# Shaping a minibinder for glucose-6-phosphate isomerase

An arginine projects from a loop of the target, glucose-6-phosphate isomerase, placing a positive charge beside strands rich in isoleucine and leucine. An 89-residue minibinder is modelled against this site. All structures and binding outcomes here are computed, and none is measured.

Target sequence: MKKEYEKKTVRKLNDMKDRFKNTKGVRGNPLLYTVYINDFRTYETGLTVIEPGTINKEFYMTKGHRHKKPSREIYIPLSGKGKLLLQGAKAKLISMKKGEVYIIPKNQGHRLINTGNKRFEILTIYSKDTGHDYNFKFKKRVFK

Starting binder: SNAKRFVKFLKKLLKSDDAEEVIEKYADEVEKRNGKISIFSVPAQAFAIYLFGYAGGDKEALERLKKGYENTDDPEEKEGYKELIDFAE

That arginine, R72, initially pairs with acidic residues on binder helix 2, while helix 1 covers nonpolar side chains and a binder loop hydrogen-bonds to target G99 and V101. Each round makes replacements in the parent sequence, the best design so far, and is judged against it. Replacements carry forward only where stated.

## Round 1: A19I

Binder A19, in helix 2, touches target Y43. If I introduce A19I, does binding go down?

Prediction: No, it holds about steady, and the parent sequence stays. Isoleucine also reaches target T42 and S127, but the binder shifts and helix 1 trades contacts, so gains and losses may cancel.

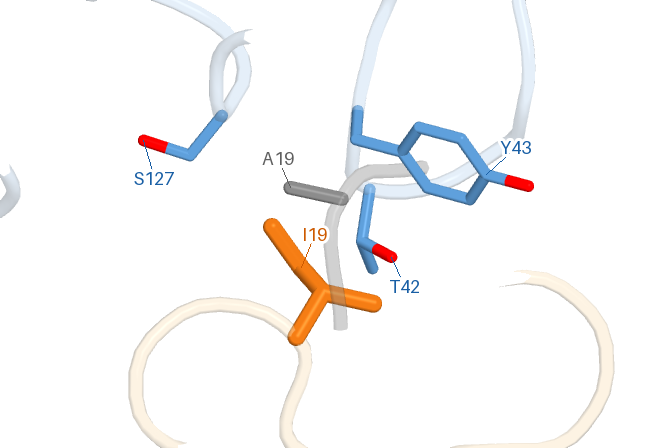
A19I near target T42, Y43 and S127, with the old binder overlaid on the new placement (old side chain gray, new orange, target blue). These views use one predicted model apiece and draw its polar contacts as dashes; only those that persist from model to model count as bonds in the text.

## Round 2: E20F and D28V

In helix 2, E20 grazes target Y43 and D28 forms a salt bridge with target R72. What do E20F and D28V do to affinity?

Prediction: They lower it sharply. No reliable placement emerges. Losing the salt bridge is a plausible cause, though neither replacement is tested alone.

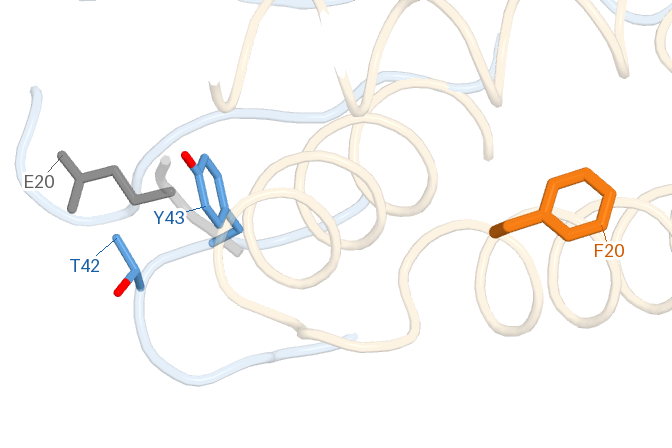
E20F near target T42 and Y43, overlaid on the earlier placement.

## Round 3: F40G

The binder's own F40, in a loop, rests against target K98 and G99. Would F40G hurt how this binder sticks?

Prediction: No, it should help greatly, and F40G enters the parent sequence. Glycine only brushes target G99, but the binder resettles, bringing its F6, F9 and L13 against target I125, I74 and Y43 respectively, while some other helix 1 contacts go. Removing the ring, or freeing the backbone, probably allows a better overall fit.

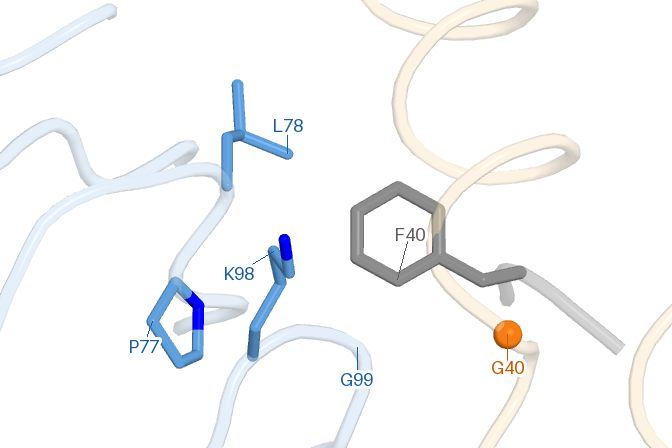
Binder F40G beside target P77, L78, K98 and G99.

## Round 4: F9V, V30I and S38A

F9 in helix 1 contacts target I74 and I125, V30 in helix 2 meets target V101 and I103, and loop residue S38 skims target G99 and E100. Is the F9V, V30I, S38A variant expected to keep, gain or lose binding?

Prediction: Likely to lose a great deal. The complex becomes uncertain. Valine may be too short to replace the F9 ring, although the other replacements could contribute.

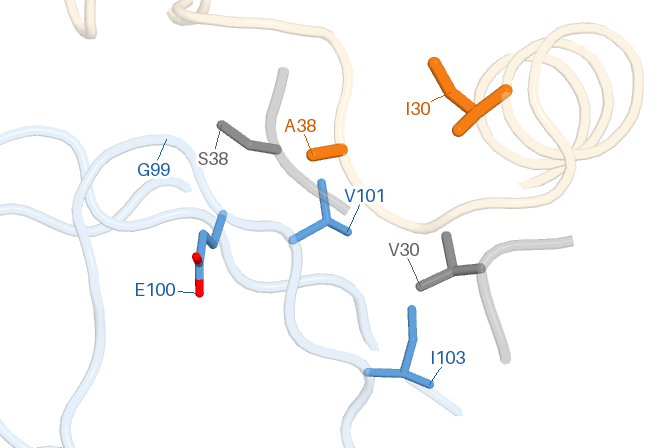
S38A and V30I near target G99, E100, V101 and I103, overlaid on the earlier placement.

## Round 5: L13P, A19S and I23H

L13 in helix 1 touches target Y43. In helix 2, A19 meets target T42 and Y43, and I23 meets target I74, Y126 and S127. What happens to binding with L13P, A19S and I23H?

Prediction: It probably deteriorates severely. No dependable arrangement is found. Proline tends to break helices, and the other replacements put polar groups into close packing, so any could be responsible.

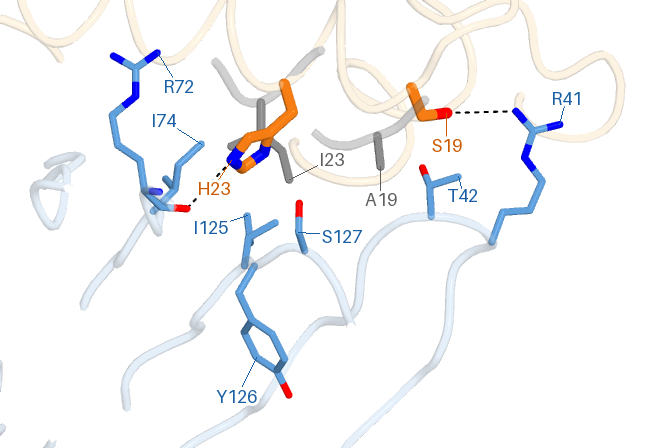
I23H and A19S among target T42, I74, Y126 and S127.

## Round 6: F6L, A48G and A55L

F6 in helix 1 covers target I76 and I125. In helix 3, A48 grazes target L78 and A55 touches target F40. Would F6L, A48G and A55L make a stronger or weaker binder?

Prediction: Much weaker. The binder shifts, L6 retains only target I76, and positions 48 and 55 disengage. A smaller anchor at 6 or a glycine-loosened helix might explain this.

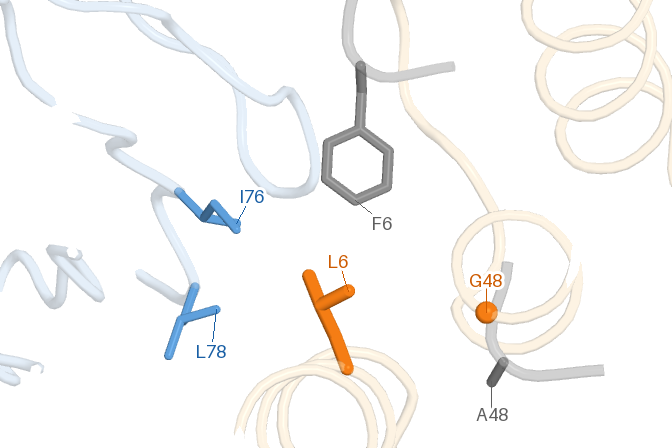
F6L and A48G near target I76 and L78, with the old binder overlaid on the new placement.

## Round 7: E20R, E24R and F52L

In helix 2, E20 pairs with target K69, and E24 with target R72 and K106. F52 in helix 3 nestles among target Y36, G46, L47 and L123. If I introduce E20R, E24R and F52L, does binding go down?

Prediction: Yes, it drops steeply. The binder cannot be placed reliably. The arginines likely repel the positive target loops, and leucine may underfill the ring's space.

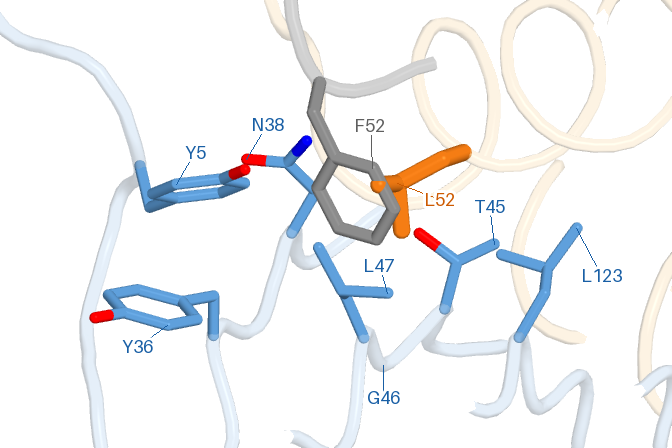
F52L among target Y36, G46, L47 and L123, overlaid on the earlier placement.

## Round 8: F6M

The F6 ring in helix 1 spans target I76 and I125. What does F6M do to affinity?

Prediction: It lowers it greatly. This replacement alone leaves the complex unresolved. Methionine is also nonpolar, which suggests that the ring's rigid, flat shape matters.

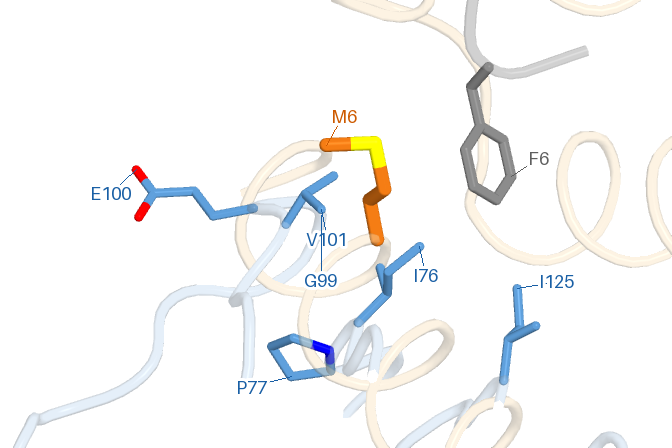
F6M near target I76, V101 and I125, overlaid on the earlier placement.

## Round 9: F47Y

F47 in helix 3 lies against target L123 and I125. Would F47Y hurt how the binder sticks?

Prediction: Yes, it is expected to hurt. Tyrosine makes no lasting target contact, and the binder shifts, separating its F9 from target I74 and its L13 from target Y43. The added hydroxyl is probably hard to accommodate in nonpolar surroundings.

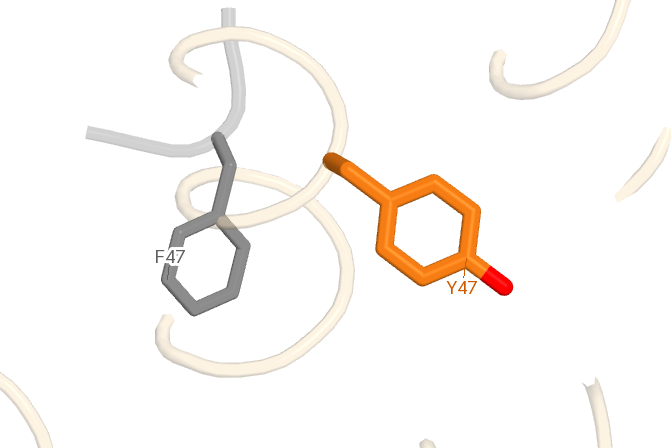
F47Y with the old binder overlaid on the new placement and no target residue close enough to draw.

## Round 10: A27K and D28L

In helix 2, A27 sits against target R72 and I103, and D28 pairs with that arginine. Is the A27K, D28L variant expected to keep, gain or lose binding?

Prediction: Likely to lose heavily. No trustworthy complex results. Lysine may crowd and repel target R72 just as leucine removes one of its acidic partners.

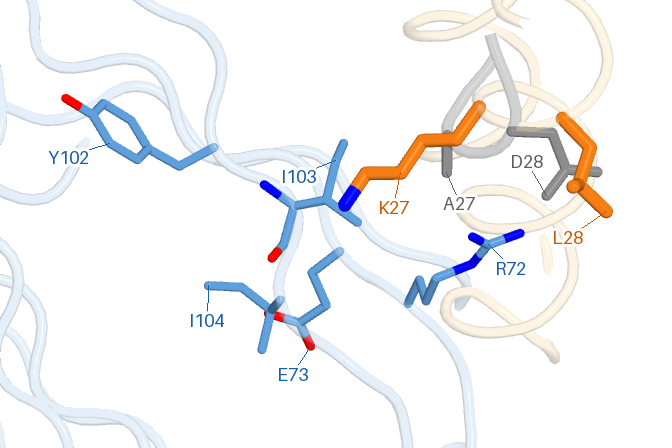
A27K and D28L near target R72 and I103, overlaid on the earlier placement.

## Round 11: A19R, A44N and F52E

A19 in helix 2 touches target T42 and Y43. In helix 3, A44 skims target I76 and L78, while F52 contacts target Y36, G46, L47 and L123. What happens to binding with A19R, A44N and F52E?

Prediction: It probably deteriorates. N44 meets target L78, but R19 approaches the like-charged target R41, and E52 leaves the ring's patch for target E4. Repulsion and lost nonpolar packing are both plausible costs.

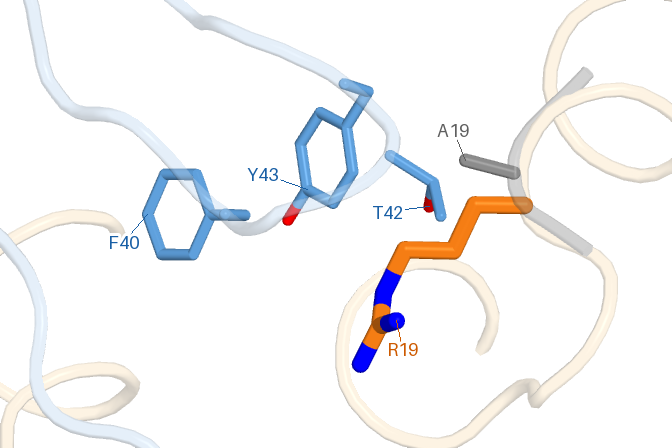
A19R beside target F40, T42 and Y43.

## Round 12: E20K, D28E and G56A

E20 and D28 in helix 2 pair with target K69 and R72 respectively, and G56 in helix 3 brushes target K3. Would E20K, D28E and G56A make a stronger or weaker binder?

Prediction: Far weaker. Its position becomes uncertain. Charge reversal opposite target K69 is the likeliest cause, though the two milder replacements cannot be cleared.

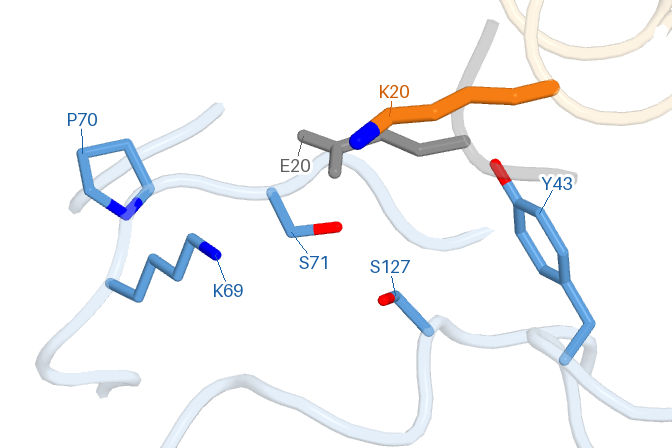
E20K near target K69, P70 and S71.

## Round 13: L14V and A55L

L14 in helix 1 and A55 in helix 3 both touch target F40. If I introduce L14V and A55L, does binding go down?

Prediction: No, it goes up, and both join the parent sequence. V14 leaves target F40 and only grazes target Y43, L55 holds target F40, and binder L51 gains target I125. Moving bulk between helices may improve the fit. A55L also appears in round 6, so its companions seem to matter.

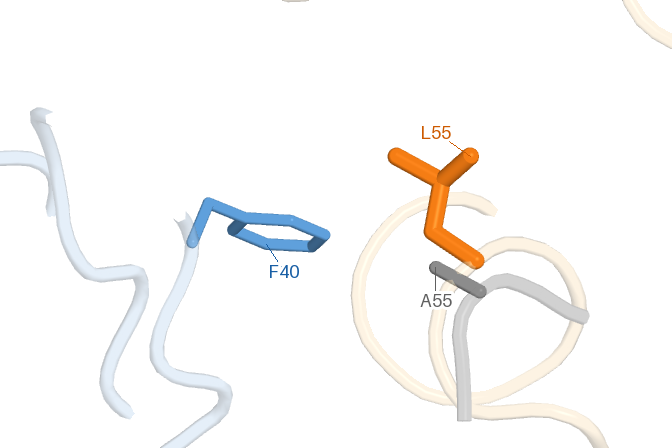
A55L beside target F40.

## Round 14: A27W, D28Q and E31V

In helix 2, A27 and E31 contact target R72 and I103, with E31 and D28 both forming salt bridges to the arginine. What do A27W, D28Q and E31V do to affinity?

Prediction: They lower it drastically. No convincing placement remains. Removing the charges probably weakens attraction to target R72, and tryptophan may not fit alanine's space.

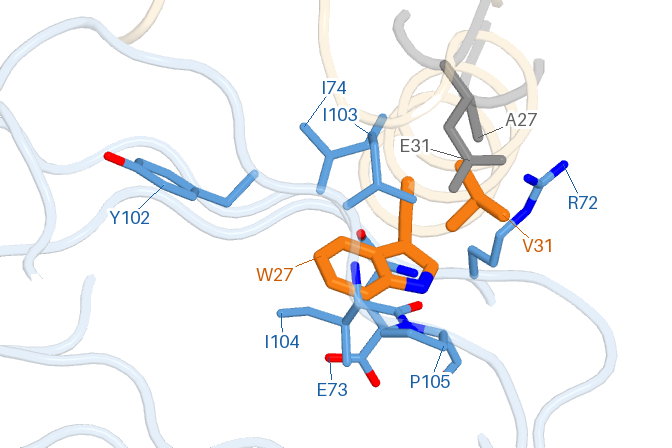
A27W and E31V near target R72, I74 and I103, overlaid on the earlier placement.

## Round 15: L13Y, E31K and L55Q

Across the three helices, L13 touches target Y43, E31 engages target R72 and I103, and L55 meets target F40. Would L13Y, E31K and L55Q hurt how the binder sticks?

Prediction: Yes, badly. The bound arrangement is unreliable. Lysine likely repels target R72, while the other replacements add polarity to hydrophobic contacts.

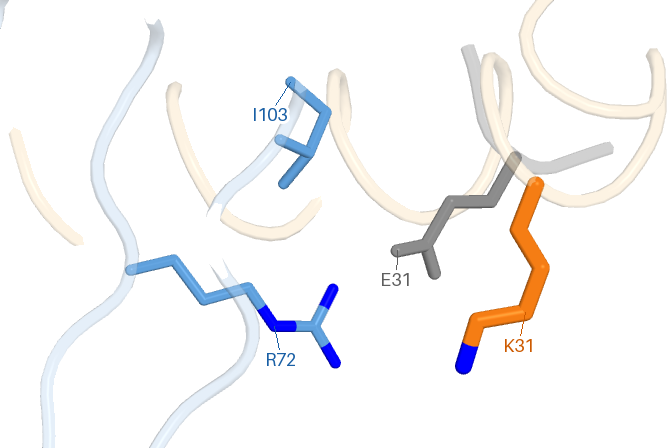
E31K beside target R72 and I103.

## Round 16: K4L, K36R and P43A

K4 in helix 1 and P43 in helix 3 have no persistent target partner, and loop residue K36 skims target E100. Is the K4L, K36R, P43A variant expected to keep, gain or lose binding?

Prediction: Likely to gain, and all three join the parent sequence. L4 and A43 stay off the target, and R36 merely brushes target I94. Binder E20 regains its salt bridge to target K69, but the replaced residues' own contacts do not explain the gain.

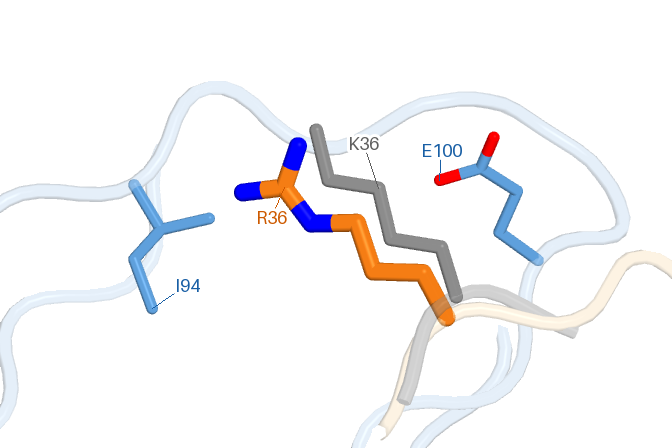
K36R near target I94 and E100.

## Round 17: F6L and A48F

F6 in helix 1 now contacts target I76, and A48 in helix 3 contacts target L78. What happens to binding with F6L and A48F?

Prediction: It probably deteriorates. L6 keeps target I76 and F48 adds target L47 and L123, yet binder V30 loses target V101 and binder I39 loses target I76. Losing the ring at 6 is an explanation consistent with rounds 6 and 8, though bulk at 48 may also interfere.

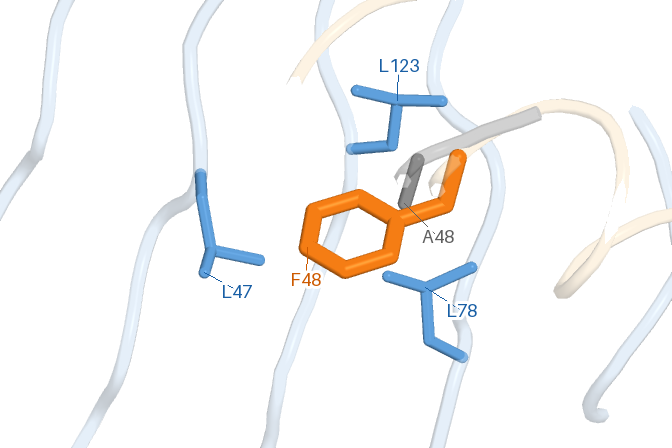
A48F among target L47, L78 and L123.

## Round 18: L13V, E31L and G40L

L13 in helix 1 touches target Y43, E31 in helix 2 engages target R72 and I103, and loop residue G40 grazes target G99. Would L13V, E31L and G40L make a stronger or weaker binder?

Prediction: Much weaker. The new side chains keep those neighbours except target R72, which loses both the salt bridge and a hydrogen bond from the binder's E24 backbone. That may be the main cost, although renewed bulk at binder position 40 could add to it.

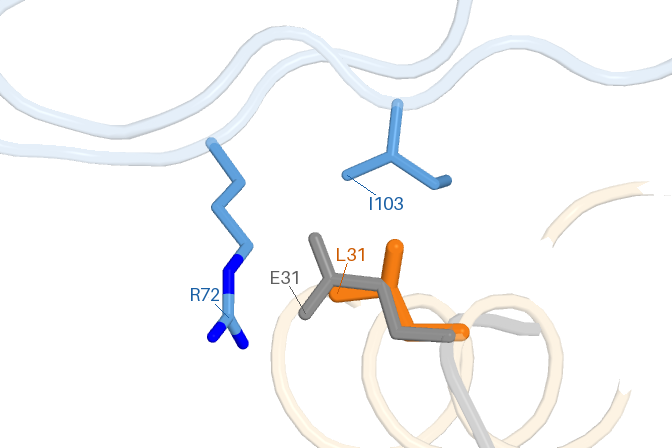
E31L beside target R72 and I103.

## The resulting design

The best design comes from round 16 and carries K4L, L14V, K36R, F40G, P43A and A55L. It is predicted to bind far better than the starting binder, with a confidently modelled interface.

Final sequence: SNALRFVKFLKKLVKSDDAEEVIEKYADEVEKRNGRISIGSVAAQAFAIYLFGYLGGDKEALERLKKGYENTDDPEEKEGYKELIDFAE

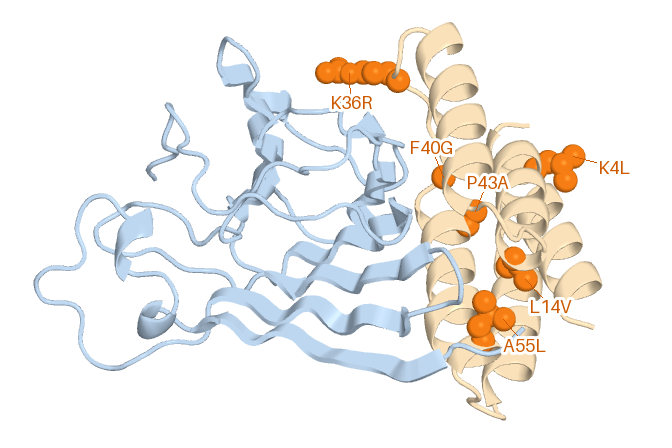
The whole final complex, with the target pale blue, the binder pale orange and side chains that differ from the start as orange spheres.

## What this target wants from a binder

The predictions favor an acidic helix 2, with E24, D28 and E31 around target R72, E20 opposite target K69, and a small A27 between the acids. Every variant removing one of these charges fares much worse, although each also carries other replacements.

Over the target's strands, they favor nonpolar side chains: aromatic F6 on target I76, F9 and I23 on target I74, L13 on target Y43, V30 on target V101 and I103, and aromatic F52 among target Y36, L47 and L123. Leucine at 55, accompanied by valine at 14, suits target F40. In the binder loop, I37 and I39 supply backbone hydrogen bonds to target V101 and G99, and glycine is favored at 40.

Single replacements argue most directly against methionine at binder position 6, phenylalanine at 40 and tyrosine at 47. Combined replacements suggest also avoiding positive charges facing target R41, K69 or R72, bulk at binder position 27, and proline or glycine in place of helical contact residues.